The target is the 10 kDa chaperonin from Actinomycetota.

Target sequence: MLRPLFDQVVIKELEPDRMRKSGLLVPQGTHDLPPNEGIVLAVGDGPPDLPDFKMPVAPGDHVVFPRSAGVWVEIEDERLLVCRVREILGIIEPVRPPDEDAG

Starting binder: NPLSGESRAERYERLREEARPEALEVLARMQRERGMSDEEADQAMRRFERVFALFADAPEEMMRVFRMMVEGILAQ

Backbone model:
């Protein structure tokens, strides 16, 4: 497992649905690719010059990031993204989390 | 029939019920062997639901991601 330093985050990218032919992207014919989504695996301690800074993501969060974010690495046959937390565009929230159904 | 004729919702629930005991076993082992606290195990199980929802059609990948996330929680 890779432990990120400072304000860095380790993300596992979600793989596209196989029924959508994710490995056969040719029919799109587009110059733009959508931002990638992933699950945060590990979170650094925060920037060293901001000791009160709280990292805005946690392990298990579902996040969106641009294709230009960070650096891809392979650790133990897993392809992982390491990026600064500021490169994460957002956290995708469930529409109705199970704990809030009682509303 | 768990492999054909089932609805998407039925398949989701079957796969969830198959994966949940395995996730609980991982956490029980981490508590015994790595000192994982009850609070950390509860956090991981709340996150299991989200990880499972996102990887429901790929149970082996789901469990790999879950285990990697558990390592991330223990590393905090």
């Amino acid at each position: 497992m890779l432990r990120p330093l400072f304000d860095q985050v380790v993300i596992k990218e979600l793989e596209p649905d196989r029924m959508r032919k994710s490995g056969l992207l040719v029919p799109q014919g587009t110059h733009d690719l959508p931002p990638n989504e992933g699950i945060v695996l590990a979170v650094g301690d925060g920037p060293p010059d901001l000791p009160d800074f709280k990292m805005p993501v946690a392990p298990g969060d579902h996040v969106v990031f641009p294709r230009s974010a960070g650096v891809w690495v392979e650790i133990e046959d897993e392809r992982l993204l390491v990026c600064r937390v500021r490169e994460i565009l957002g956290i995708i929230e469930p529409v109705r989390p199970p704990d809030e159904d009682a509303g | 029939n768990p492999l054909s004729g089932e609805s998407r919702a039925e398949r989701y629930e079957r796969l969830r019920e198959e994966a949940r005991p395995e996730a609980l076993e991982v956490l029980a082992r981490m508590q015994r062997e790595r000192g994982m606290s009850d609070e950390e195990a509860d956090q991981a199980m709340r996150r299991f639901e989200r990880v499972f929802a996102l990887f429901a059609d790929a149970p082996e990948e789901m469990m790999r991601v879950f285990r990697m996330m558990v390592e991330g929680i223990l590393a905090q």

All structures and binding effects described here were computed, and none was measured.

The starting design was the first reference, the design to beat. Swapping Arg50Phe in its helix 2 made it less likely to bind, by the model. Arg50 had rested against target Pro94, and with phenylalanine the binder could not be placed reliably. This spot may suit a flexible, polar side chain better than a rigid ring.

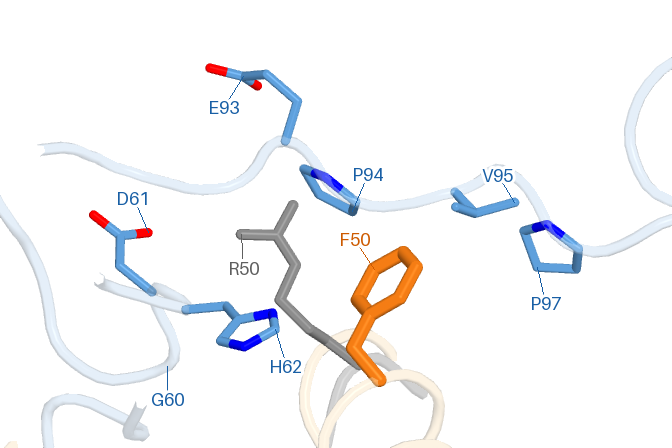
Arg50Phe is shown near target His62 and Pro94, with the old side chain gray, the new one orange and target residues blue. These views use one predicted model apiece and draw its polar contacts as dashes; the description keeps to bonds found in a majority of the models.

Arg8Ala+Arg11Glu, in helix 1, gave a predicted gain and became the reference. Neither position held a lasting contact before or after. Elsewhere, binder Phe55 now met target Arg18, and binder Asp57 formed salt bridges with target Arg18 and Lys21. Reducing the binder's positive charge may have eased its approach to these basic residues, though neither swap was tested alone.

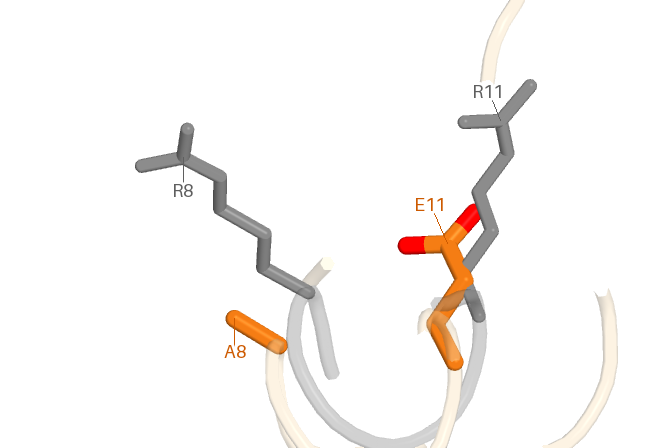
Arg8Ala+Arg11Glu is shown with the old binder overlaid on the new pose and no target residue near enough to draw.

Arg16Lys, also in helix 1, left computed binding about level, and the reference stayed. Both side chains are positive, and neither engaged the target steadily. The bridge from binder Asp57 to target Lys21 disappeared at no evident cost.

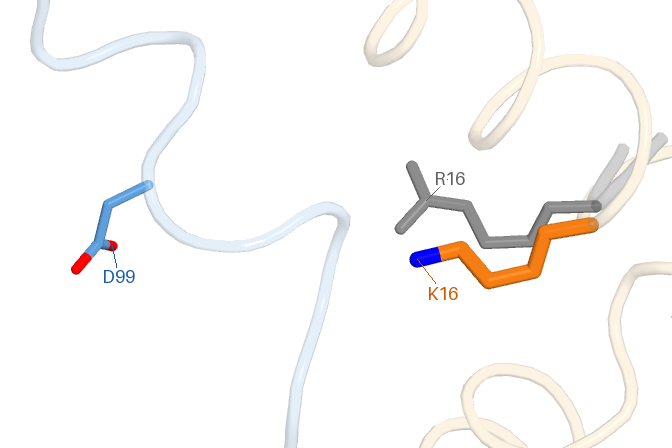
Arg16Lys is shown with target Asp99.

Arg47Lys+Arg64Ser, in helices 2 and 3, made little predicted difference and was not kept. Lysine preserved Arg47's salt bridge to target Asp61 and its contact with target Pro59 and Gly60, but lost the hydrogen bond to the Pro59 backbone. Ser64 only grazed target Glu78, where arginine had formed a salt bridge. In this variant, at least, both lost interactions seemed dispensable.

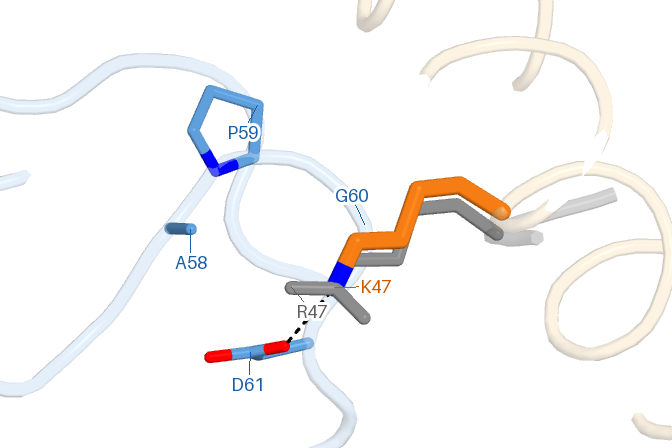
Arg47Lys is shown beside target Pro59, Gly60 and Asp61.

With Glu17Arg in helix 1, computed binding went up sharply, and this variant became the reference. Neither residue had a stable partner on the target, so the effect appeared indirect. Binder Arg47 gained contact with target Ala58, and binder Val51 settled against target Ile39 and Gly60, while binder Met69 left target Pro59. The charge reversal may have adjusted how the helices sat, or suited the target's overall negative charge.

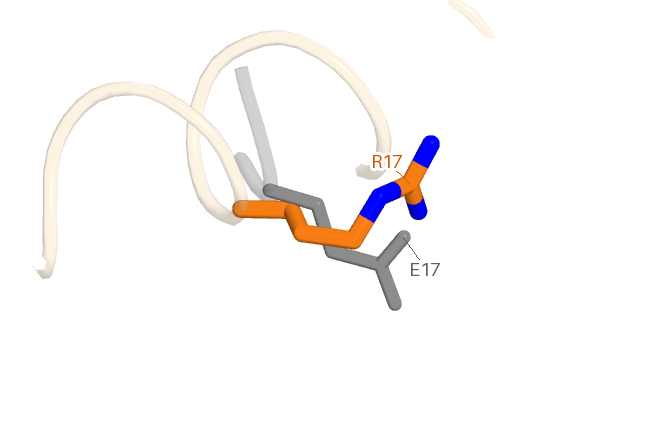
Glu17Arg is shown with the old binder superposed on the new pose and no target residue within drawing range.

Arg34Tyr+Gln76Arg, in helix 1 and at the C-terminus, brought a large predicted loss. Tyr34 gave up arginine's faint contact with target Asp45. Arg76 formed a salt bridge with that aspartate, replacing glutamine's light touch on target Val43 and Pro59, and binder Ala75 came away from target Arg3. A new salt bridge thus did not ensure improvement, although the loss could not be assigned to either swap.

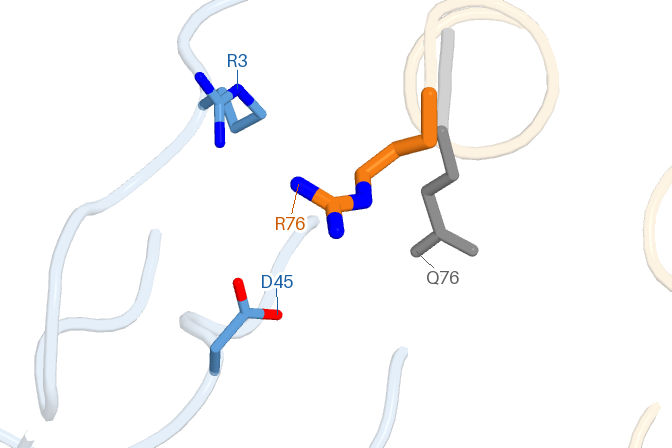
Gln76Arg is shown with target Arg3 and Asp45, the old binder overlaid on the new pose.

Leu54Ala, in helix 2, was expected to hurt badly. Leucine had nestled against target Leu14, Arg18 and Ile39. Alanine kept the backbone hydrogen bond to Arg18 but none of the packing, which suggests that covering this largely hydrophobic patch required more than a methyl group.

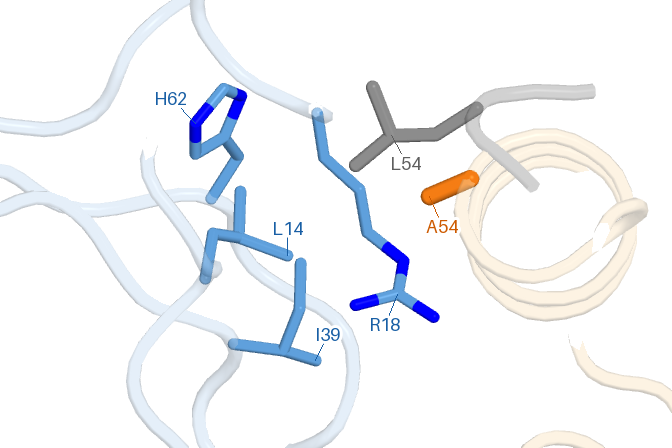
Leu54Ala is shown among target Leu14, Arg18, Ile39 and His62.

One residue along, Phe55Glu made the design far less likely to bind, by the model. The ring had lain against target Leu14 and Arg18, and the variant had no dependable placement. Glutamate could in principle pair with the arginine, but losing the ring and putting a charge beside leucine probably cost more.

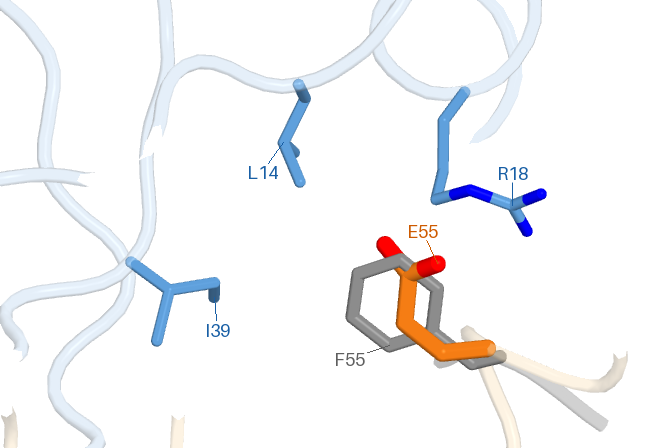
Phe55Glu is shown on the earlier design's pose, with target Leu14, Arg18 and Ile39.

Arg64Glu, in helix 3, sent computed binding steeply down. Arg64 had paired with target Glu78, whereas the variant's position on the target was uncertain. Since serine had been tolerated here in an earlier double swap, repulsion between acidic side chains is a likelier cause than the missing bridge alone.

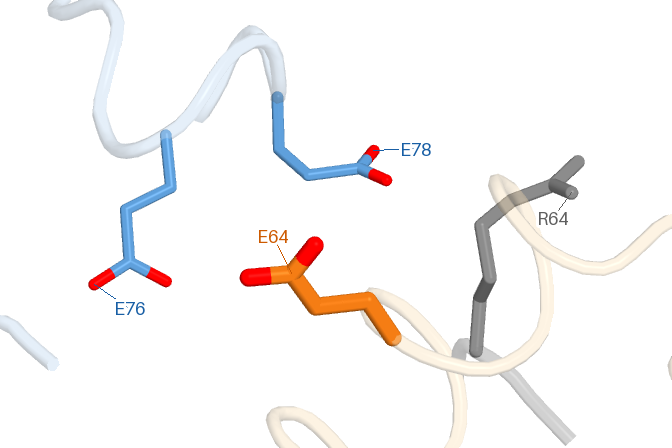
Arg64Glu is shown on the earlier design's pose, near target Glu76 and Glu78.

For Phe55Leu+Arg64Phe, in helices 2 and 3, the predicted loss was large. Leu55 scarcely reached target Leu14 and no longer covered target Arg18. Phe64 lay against target Glu78 and Leu80 but could not form a salt bridge. Binder Leu54 also lost its backbone hydrogen bond, and binder Met68 parted from target Lys12 and Glu78. Either swap, or both, could have been responsible.

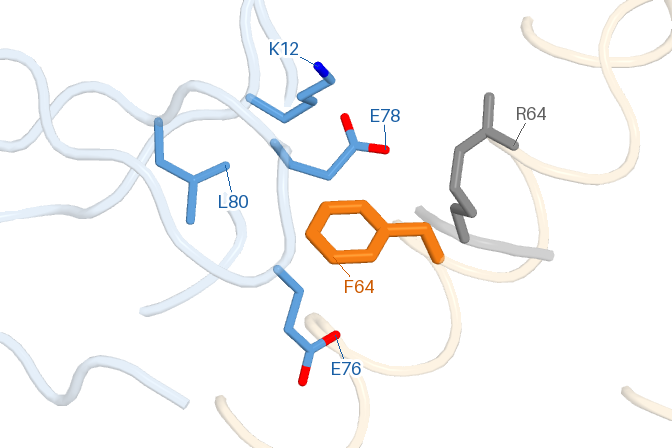
Arg64Phe is shown with target Lys12, Glu76, Glu78 and Leu80.

Met30Arg+Val51Ile, in helices 1 and 2, was expected to hurt a great deal. Position 30 had no persistent contact in either form, and Ile51 met target Ile39 and Gly60 just as valine had. Binder Ala75 lost touch with target Arg3, but the contacts did not explain so large a drop.

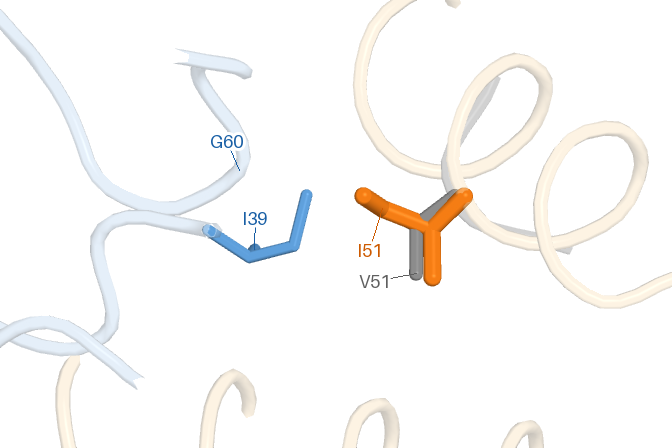
Val51Ile is shown against target Ile39 and Gly60.

After Asp57Ala, in the loop between helices 2 and 3, computed binding went far down. Aspartate had bridged to target Arg18 and Lys21, while alanine merely brushed target Arg20. Binder Leu54 lost its backbone hydrogen bond, and binder Arg47 and Val51 left target Ala58 and Gly60, respectively. New contacts from binder Met69 and Gln76 to target Pro59 did not compensate. The loop's negative charge probably helped hold helix 2 in place on the target.

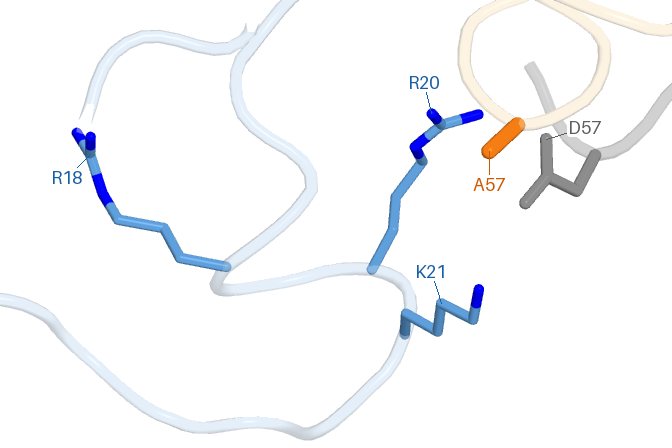
Asp57Ala is shown with target Arg18, Arg20 and Lys21.

Arg47Lys, now alone in helix 2, produced a predicted loss. Lysine kept the bridge to target Asp61 and the contact with target Gly60, but missed target Ala58. Among other rearrangements, binder Val51 left Gly60, and target Lys12 exchanged binder Met68 for Glu61 and Val65. The earlier, neutral variant with this swap had no Ala58 contact to lose, which may explain the difference, though it also carried Arg64Ser.

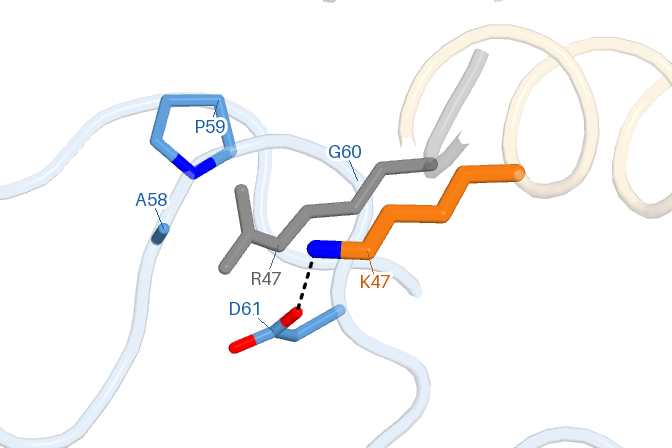
Arg47Lys is shown with target Ala58, Pro59, Gly60 and Asp61.

Arg64Lys, in helix 3, left the design about as likely to bind, by the model, and the reference was unchanged. Lysine maintained the salt bridge to target Glu78, so either positive side chain appeared adequate.

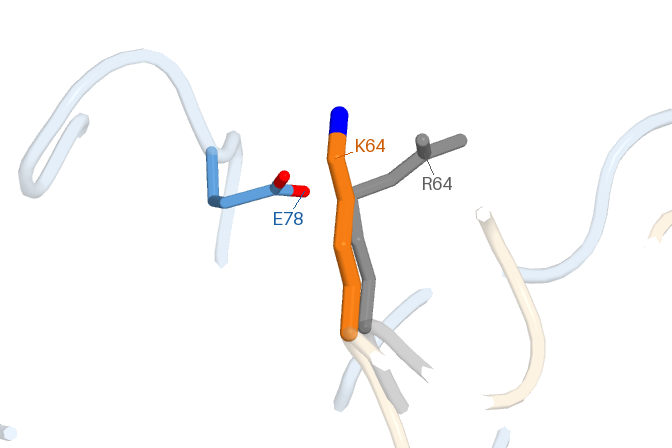
Arg64Lys is shown beside target Glu78.

Arg47Ala, in helix 2, caused a large predicted loss. Alanine only skimmed target Pro59 and Gly60, giving up the bridge to target Asp61 and the contact with target Ala58. Binder Val51 again left Gly60, and new contacts from binder Tyr12 and Gln43 to target prolines fell short of replacing these. Taken with the milder effect of lysine, this suggests that both arginine's charge and its reach mattered.

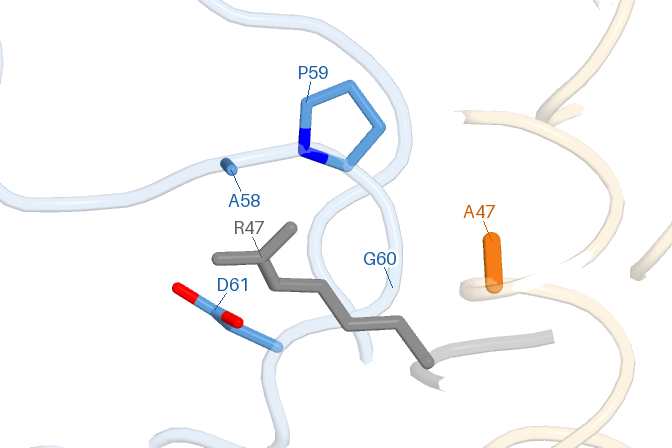
Arg47Ala is shown near target Ala58, Pro59, Gly60 and Asp61.

Phe55Trp, in helix 2, was expected to hurt. The larger ring kept target Leu14 and Arg18 and also reached target Lys12 and Ile39, while binder Glu61 gained a bridge to Lys12. However, binder Val51 came off target Ile39 and Gly60, and binder Arg47 off target Ala58. Tryptophan may have won its extra contacts by displacing its neighbors along the helix.

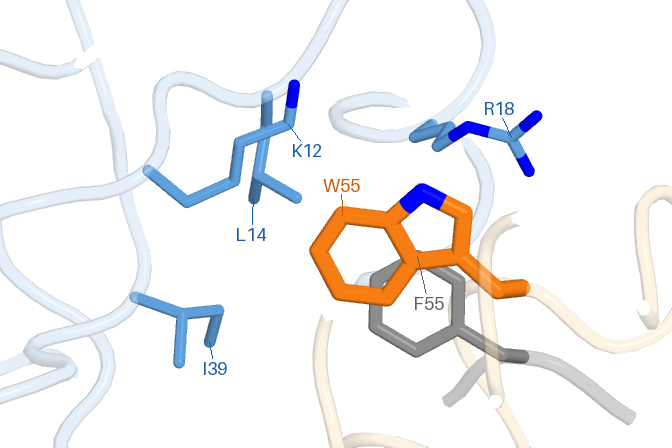
Phe55Trp is shown among target Lys12, Leu14, Arg18 and Ile39.

With Leu54Arg in helix 2, the design was much less likely to bind, by the model. Arginine paired with target Asp17 instead of covering target Leu14, Arg18 and Ile39. The binder moved on the target, and both the backbone hydrogen bond and binder Asp57's bridge to Arg18 were lost. As with alanine, the likely problem was leaving the hydrophobic patch without a matching side chain.

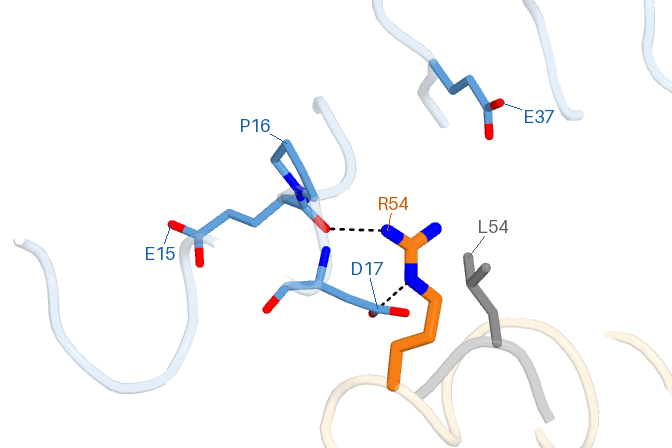
Leu54Arg is shown with target Glu15, Asp17 and Glu37, the old binder overlaid on the new pose.

Val65Ala, in helix 3, drove computed binding sharply down. Valine had pressed on target Ile39, whereas alanine made only a glancing contact with target Leu41. The binder changed position, with its Val51 leaving Ile39 and its Met68 leaving target Lys12 and Glu78. Valine's branched side chain seemed to support the packing of both helices.

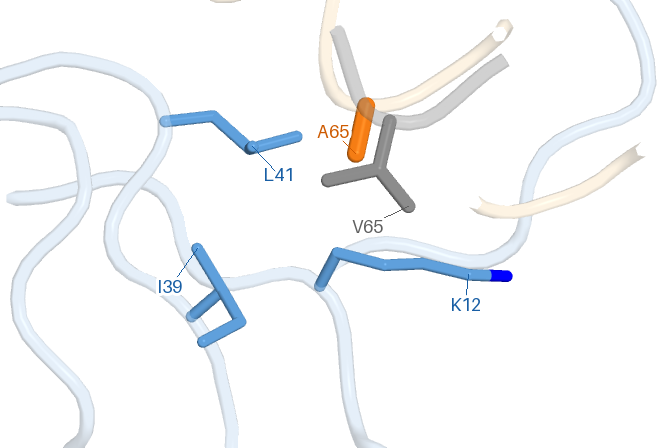
Val65Ala is shown with target Lys12, Ile39 and Leu41.

The best design overall carried Arg8Ala+Arg11Glu+Glu17Arg. By the model it was far more likely to bind than the start, and its interface was predicted with confidence.

Final binder: NPLSGESAAEEYERLRREARPEALEVLARMQRERGMSDEEADQAMRRFERVFALFADAPEEMMRVFRMMVEGILAQ

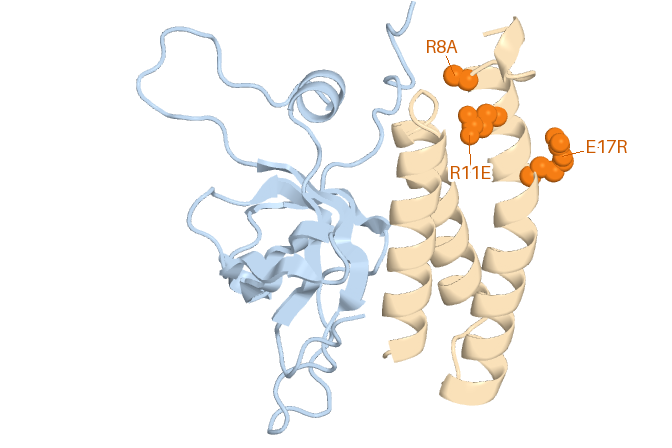
The whole final complex is shown with the target pale blue, the binder pale orange and the side chains changed by Arg8Ala+Arg11Glu+Glu17Arg as orange spheres.

The predictions favored a binder with a closely fitted hydrophobic center on helices 2 and 3. Binder Leu54 and Phe55 covered target Leu14 and Arg18, while binder Val51, Leu54 and Val65 gathered around target Ile39. Leucine was preferred at 54, phenylalanine at 55 and valine at 65. Binder Met68, Met69, Glu71, Ile73 and Ala75 extended the interface but were never varied.

Around that center, the predictions favored complementary charges: arginine at binder position 47 for target Asp61, aspartate at 57 for target Arg18 and Lys21, and arginine or lysine at 64 for target Glu78, although serine there was tolerated in one double swap. They also favored keeping binder Arg50 against target Pro94, along with the helix 1 swaps, which improved computed binding without steadily touching the target.

The changes to avoid, by the model, were alanine at binder positions 47, 54, 57 or 65, a charge at 54 or 55, tryptophan at 55, phenylalanine at 50 and an acidic side chain at 64. New contacts did not pay when they came at the expense of the central packing.